# Nanobody replacements against a Campylobacter beta-lactamase

A phenylalanine sits on a helix of this Campylobacter beta-lactamase, in a largely helical site that mixes nonpolar and charged side chains. The binder facing it is a 118-residue nanobody. Every structure and outcome here reflects how a computational model sees the interface, and none is a laboratory measurement.

Target sequence: MKKTLLLFVVALCAFGGDFEDGLEAYTKADFKTAFDKFSIACEANNGDACTKLGSMYYFSRGVKADKQKAFELFTKACDANSKDGCSSLGGMYKKGESVSADAQKAQELFEKACELKEGYSCSVAGSYYLEKQTPEGFKKAKEFFDKSCSLGDKMGCQFAGDLRRSKRL

Starting nanobody: QVQLVESGGGMVQPGGSLRLSCAASGFTLSYSYLSWVRRAPGKGPEWVSTIFVLLGVTNYADSVKGRFTISRDNAKNTLYLQMNSLKPEDTALYYCAALPFYMFDVHWGQGTQVTVSS

This is the structural model for those sequences.
Amino acid sequence: MKKTLLLFVVALCAFGGDFEDGLEAYTKADFKTAFDKFSIACEANNGDACTKLGSMYYFSRGVKADKQKAFELFTKACDANSKDGCSSLGGMYKKGESVSADAQKAQELFEKACELKEGYSCSVAGSYYLEKQTPEGFKKAKEFFDKSCSLGDKMGCQFAGDLRRSKRL
Amino acid sequence: QVQLVESGGGMVQPGGSLRLSCAASGFTLSYSYLSWVRRAPGKGPEWVSTIFVLLGVTNYADSVKGRFTISRDNAKNTLYLQMNSLKPEDTALYYCAALPFYMFDVHWGQGTQVTVSS
Repeated sequence: MKKTLLLFVVALCAFGGDFEDGLEAYTKADFKTAFDKFSIACEANNGDACTKLGSMYYFSRGVKADKQKAFELFTKACDANSKDGCSSLGGMYKKGESVSADAQKAQELFEKACELKEGYSCSVAGSYYLEKQTPEGFKKAKEFFDKSCSLGDKMGCQFAGDLRRSKRL
Repeated sequence: QVQLVESGGGMVQPGGSLRLSCAASGFTLSYSYLSWVRRAPGKGPEWVSTIFVLLGVTNYADSVKGRFTISRDNAKNTLYLQMNSLKPEDTALYYCAALPFYMFDVHWGQGTQVTVSS
């Protein structure tokens, strides 16, 4: 086996075991296995595993719903630069779930998720600027909606087109 | 808690008209992105129309342009779809969907059946 191929195989094994096993179990609705695998990976500071585990507590998938635990896990996930973790945490601040509602903090978290290339969060971030109903806000919203679209989010594409057709730019 | 309840479906002959309603509760329509989506027998979901309420912008799928009109009544917190010149291919279960901008999940109604046949 060539040295380059061996290094590639070793790298795959080192990076993806428990999280990838958790994802596979989750896709098959084996939530017990998914929970166990995501727990191991999250303890090893895999931010995306923390996001998945938080979502399982939030939506009661394989475990009893616990929004306080979900909040803690999404916080850890976002601190580990999980784009979906930052987006989920932003949603909790927006709704005041397990934390006092805080629109400013929510906006910061959606903008961080967008910077981490979470397309939906780019559209949400754009909506904060859209809500200002100012020329500057419309221009900023367009930037965020365009980025959302470029990241493959059809909602971002639709919002960018709608904003252009509204003639508010 | 967000709820969407569709009504106004029924049977109609080709060329006829129906008006669908979607009563919303748990949020206000004013700050929402709202959609009509349909599912024909044996097919996946098909987007029909949207209204971006804050911007006053409407959009339609090519298959319904000129025949369908989306509108809303903010006082009644209700979304409408006026369907004219109905065709057999418009036969489907029609859902309303809402994305309130200060929420991050799309909400769906249960659907109302539209059947266009001779």

Numbering is sequential along each chain rather than by an antibody scheme. Each trial makes one replacement in a binding loop (CDR1, CDR2 or CDR3) of the incumbent, the best design so far.

## Trial 1: Y102M

Problem: What happens when methionine replaces the binder's Tyr102 in CDR3?

Solution: Computed binding goes down, so tyrosine stays. Tyr102 rests against target Lys94 and shares a backbone hydrogen bond with it. The variant cannot be placed reliably, which leaves the cause unclear.

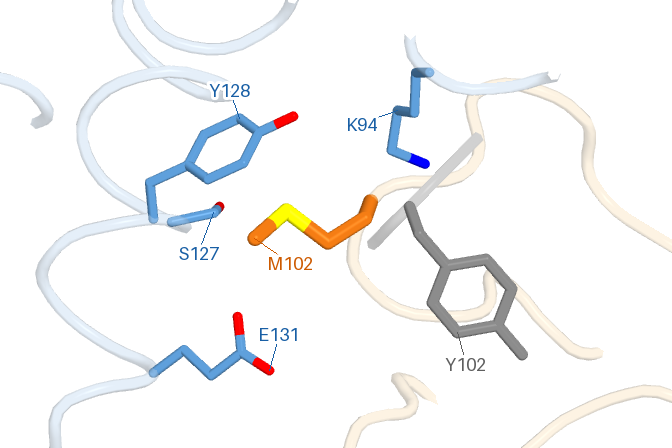
Y102M, with the old side chain gray, the new one orange, and target Lys94, Ser127, Tyr128 and Glu131 blue. Throughout, dashed lines are the polar contacts of just the one model drawn; the text counts only contacts that most of the models share.

## Trial 2: F101I

Problem: How does isoleucine fare in place of the binder's Phe101 in CDR3?

Solution: It scores far below the incumbent and is dropped. Phe101 lies against target Ser127 and Phe159, with a backbone hydrogen bond to Lys94. The variant's placement is uncertain, but a smaller, branched side chain may be unable to cover the same surface as the flat ring.

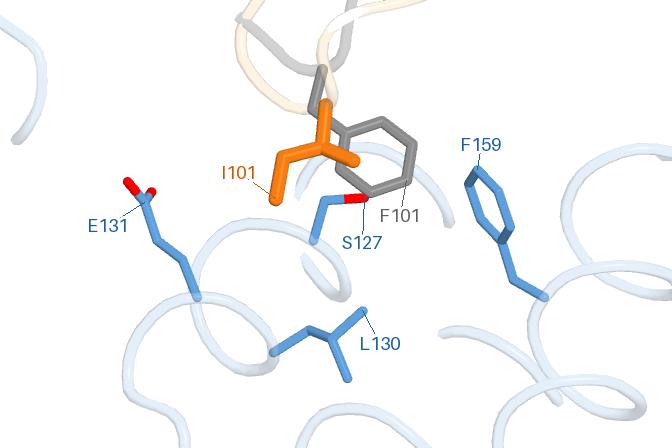
F101I beside target Ser127, Leu130, Glu131 and Phe159.

## Trial 3: D105E

Problem: What follows from lengthening the binder's Asp105 in CDR3 to glutamate?

Solution: Computed binding goes up sharply, and this variant becomes the incumbent. Aspartate only grazes target Phe59, whereas glutamate forms a salt bridge with target Lys95. The extra methylene probably brings the negative charge within reach of the lysine. Elsewhere, binder Tyr33 and Tyr102 gain hydrogen bonds to target Gln158 and Glu131 respectively, and binder Leu99 meets target Phe159.

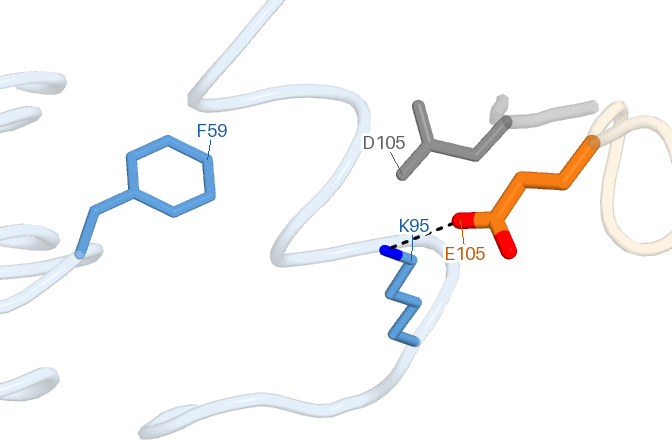
D105E with target Phe59 and Lys95.

## Trial 4: V106W

Problem: What does tryptophan do in place of the binder's Val106 in CDR3?

Solution: It is predicted to strengthen binding and is carried forward. Valine has no consistent partner, while tryptophan reaches target Met155. Covering that nonpolar side chain plausibly outweighs the loss of binder Tyr33's contacts with target Gln158.

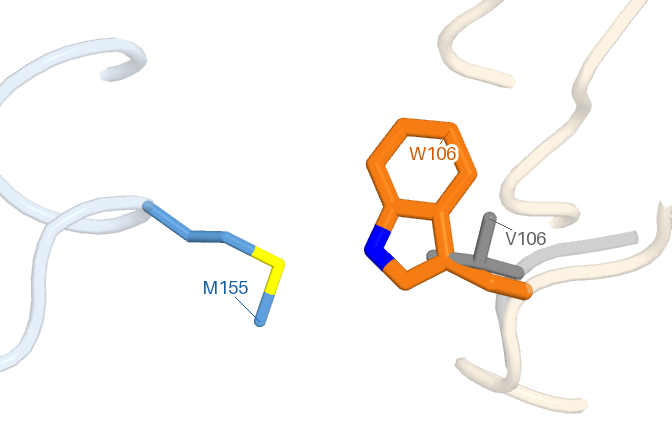
V106W with target Met155.

## Trial 5: L55N

Problem: How does asparagine compare with the binder's Leu55 in CDR2?

Solution: The variant is expected to be a much weaker binder, so leucine remains. Leu55 nestles against target Asp162, Leu163 and Ser166. A polar amide probably suits the target's leucine poorly, though there is no dependable model of the new complex to confirm this.

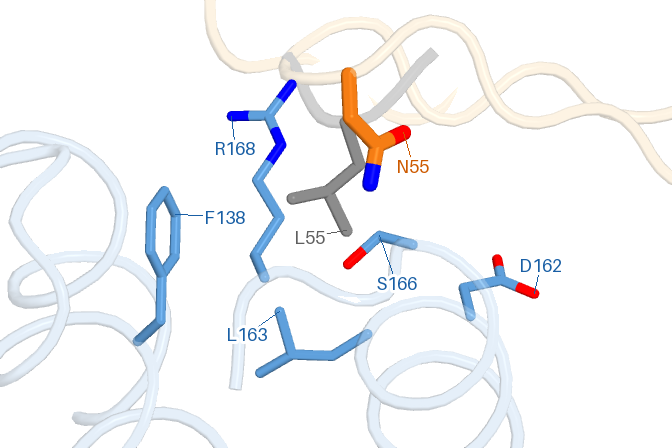
L55N laid onto the earlier design's pose, near target Asp162, Leu163 and Ser166.

## Trial 6: Y102S

Problem: What happens when the binder's Tyr102 in CDR3 shrinks to serine?

Solution: The variant scores above the incumbent and takes its place. Tyrosine has a hydrogen bond to target Glu131 and a backbone one to Lys94, while serine merely brushes that lysine. Binder Leu54 also trades target Leu130 for Phe138. These contacts do not readily explain the gain.

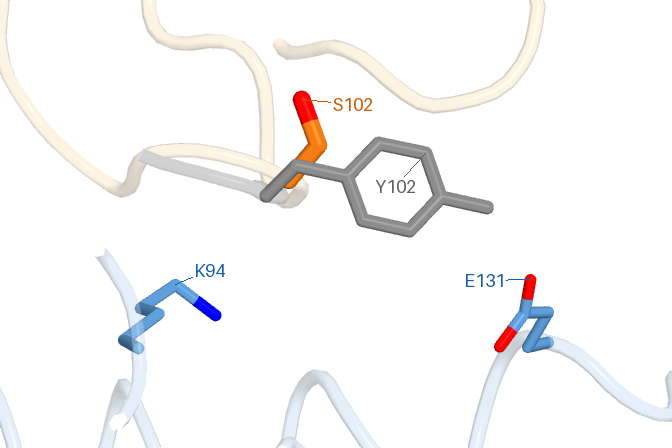
Y102S with target Lys94 and Glu131.

## Trial 7: Y33F

Problem: What is the effect of removing the hydroxyl from the binder's Tyr33 in CDR1?

Solution: Computed binding is about level, and tyrosine is kept. Both rings contact target Met155 and Phe159, and phenylalanine adds Gln158. The ring therefore seems to matter more than its hydroxyl.

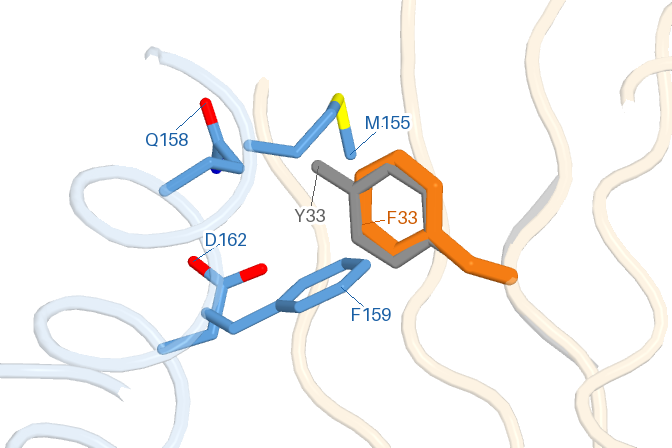
Y33F beside target Met155, Gln158, Phe159 and Asp162.

## Trial 8: S102Q

Problem: How does glutamine fare in place of the binder's Ser102 in CDR3?

Solution: It scores about even with the incumbent, so serine stays. A faint contact with target Lys94 becomes a backbone hydrogen bond, while binder Tyr33 loses touch with target Met155. Position 102 may prefer polar, nonaromatic side chains to tyrosine or methionine.

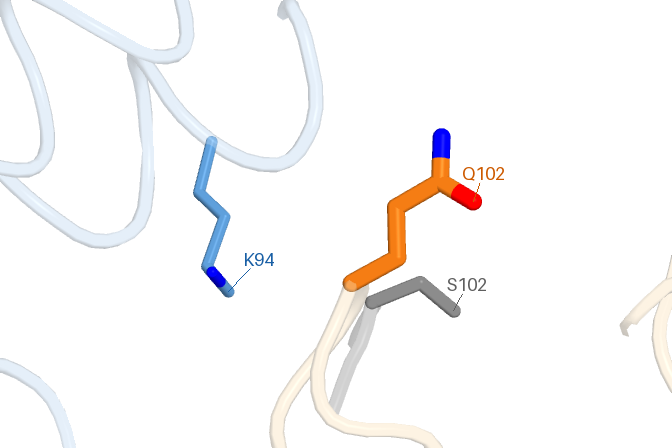
S102Q with target Lys94.

## Trial 9: L54H

Problem: What follows when histidine replaces the binder's Leu54 in CDR2?

Solution: Computed binding goes down steeply, and leucine is retained. Leu54 touches target Gln133 and Phe138 and has a backbone hydrogen bond to Arg168. Histidine instead meets target Leu130 and Gln133, hydrogen-bonding to the latter. That bond apparently cannot make up for the lost Phe138 and Arg168 contacts.

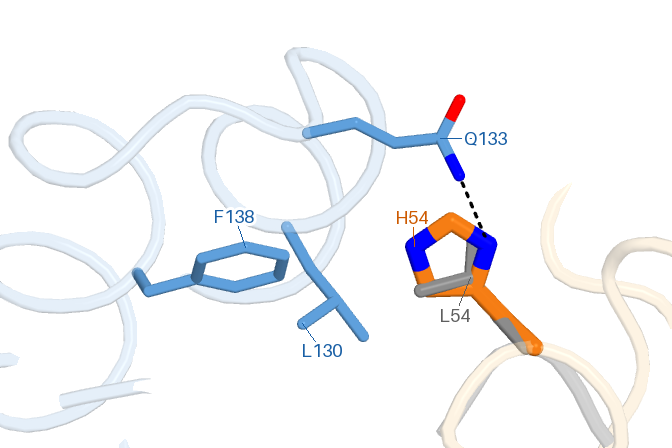
L54H near target Leu130, Gln133 and Phe138.

## Trial 10: F104N

Problem: What does asparagine do in place of the binder's Phe104 in CDR3?

Solution: It is predicted to weaken binding greatly and is set aside. The ring fits among target Tyr120, Ser123, Val124, Ser127 and Phe159. Asparagine keeps the backbone hydrogen bond to Tyr120 but rests only against Val124, probably leaving this hollow underfilled.

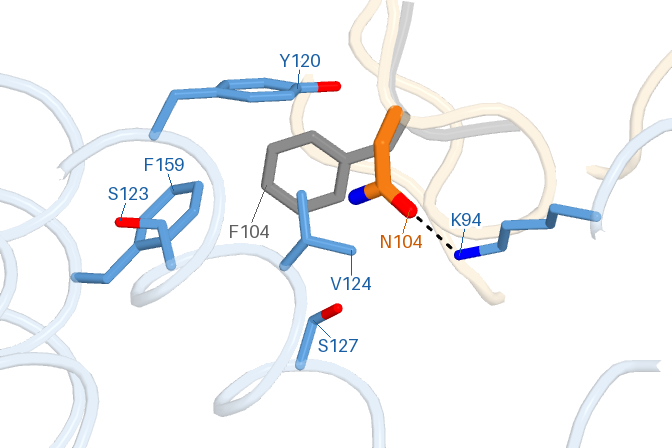
F104N among target Tyr120, Ser123, Val124, Ser127 and Phe159.

## Trial 11: Y33R

Problem: How does arginine compare with the binder's Tyr33 in CDR1?

Solution: It scores far below the incumbent, which stands. Arginine forms a salt bridge with target Asp162 but gives up the ring's contacts with Met155 and Phe159. The nanobody shifts, and its Tyr31 and Leu54 lose contacts too. The new charge pair seems too little to offset this disruption.

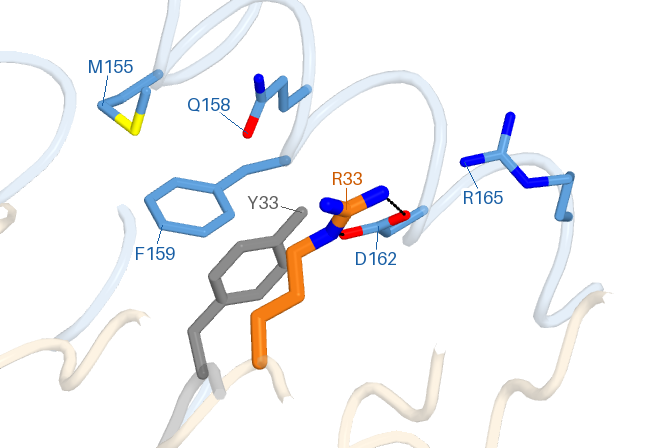
Y33R near target Met155, Phe159, Asp162 and Arg165.

## Trial 12: F104V

Problem: What happens when valine replaces the binder's Phe104 in CDR3?

Solution: A much weaker binder is expected, so phenylalanine stays. Valine touches target Lys94 and Val124 and keeps the backbone hydrogen bond to Tyr120, but loses most of the ring's packing, including that with Phe159. Together with asparagine, this suggests that the position needs size and shape, and that being nonpolar is not enough.

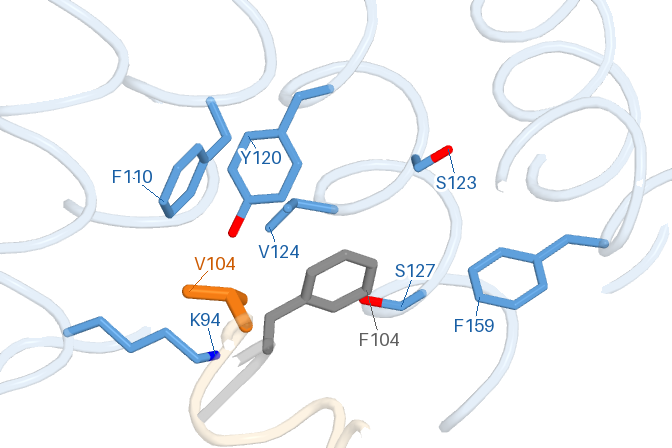
F104V among target Lys94, Tyr120, Val124 and Phe159.

## Trial 13: L99M

Problem: How does methionine fare in place of the binder's Leu99 in CDR3?

Solution: Computed binding hardly moves, and leucine is kept. Methionine settles against target Phe159, which leucine only skims, while binder Leu54 switches from target Phe138 to Leu130. The two changes may offset each other.

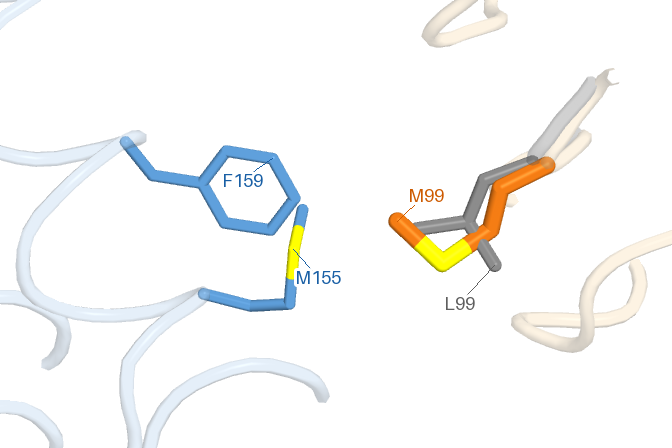
L99M with target Met155 and Phe159.

## Trial 14: L99W

Problem: What follows when tryptophan replaces the binder's Leu99 in CDR3?

Solution: The variant scores below the incumbent and is dropped. Tryptophan goes beyond leucine's glancing contact to lie against target Met155 and Phe159. Among other changes, however, binder Phe101 loses its backbone hydrogen bond to target Lys94, so the added bulk may disturb the loop.

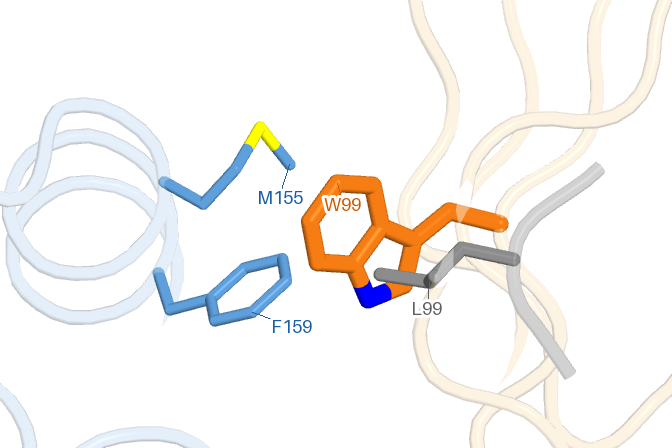
L99W with target Met155 and Phe159.

## Trial 15: Y33K

Problem: What does lysine do in place of the binder's Tyr33 in CDR1?

Solution: It is predicted to weaken binding severely, so tyrosine remains. Lysine still touches target Phe159 and forms a salt bridge with Asp162, but loses Met155. Binder Tyr31 and Thr58 also lose hydrogen bonds. As with arginine, a flexible, charged chain appears to be a poor substitute for a ring.

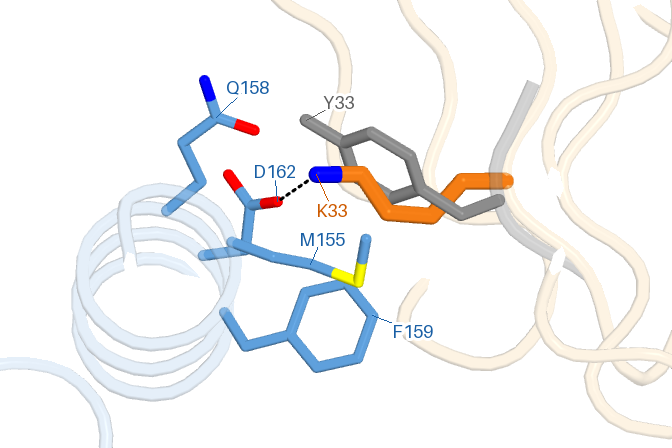
Y33K beside target Met155, Gln158, Phe159 and Asp162.

## Trial 16: N59T

Problem: How does threonine compare with the binder's Asn59 in CDR2?

Solution: Computed binding goes far down, and asparagine is retained. Asn59 hydrogen-bonds to target Asp162 and Arg165, whereas threonine only leans on Arg165. An amide has separate donor and acceptor groups, and threonine's shorter side chain probably cannot span both partners.

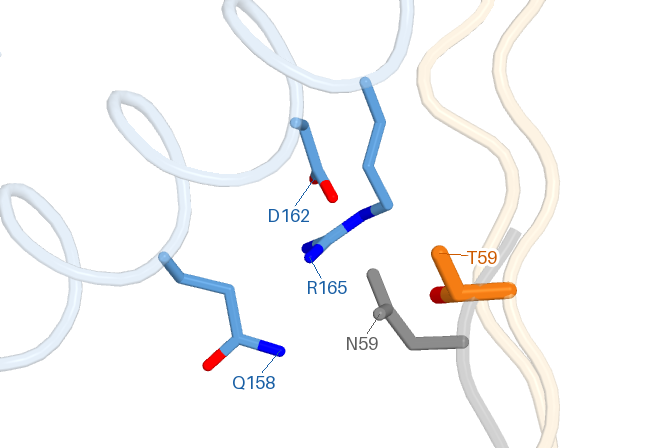
N59T near target Gln158, Asp162 and Arg165.

## The overall best design

The best design carries D105E, V106W and Y102S, and is expected to be a much stronger binder than the starting nanobody. Its interface is predicted with confidence.

Final sequence: QVQLVESGGGMVQPGGSLRLSCAASGFTLSYSYLSWVRRAPGKGPEWVSTIFVLLGVTNYADSVKGRFTISRDNAKNTLYLQMNSLKPEDTALYYCAALPFSMFEWHWGQGTQVTVSS

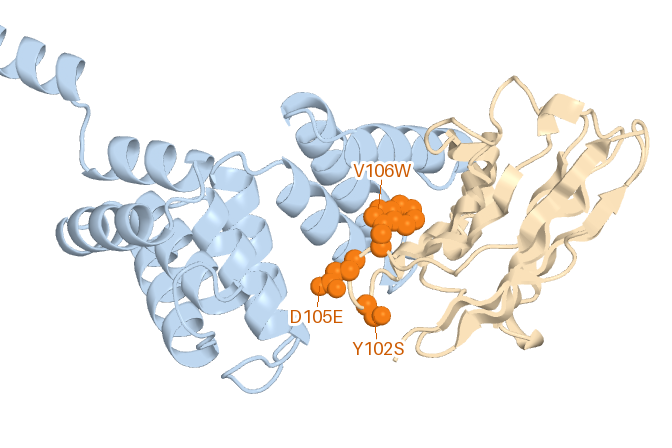
The whole final complex, with the target pale blue, the binder pale orange and the side chains that differ from the start as orange spheres.

## What this target wants from a binder

The predictions favor aromatic rings around target Phe159: phenylalanine at binder positions 101 and 104, and tyrosine or phenylalanine at 33. Tryptophan at binder position 106 extends the cover to target Met155, while leucines at 54 and 55 meet target Phe138 and Leu163 respectively.

The favored polar side chains are those that reach their partners: binder Glu105 for target Lys95, and binder Asn59 for target Asp162 and Arg165. There is more latitude at binder position 102, where serine and glutamine fare alike, and at 99, which accepts leucine or methionine.

On the binder, the predictions argue against smaller, nonaromatic side chains at 101 and 104, polar replacements at 54 and 55, threonine at 59, methionine at 102 and tryptophan at 99. They also disfavor a positive charge at 33, even when it forms a salt bridge.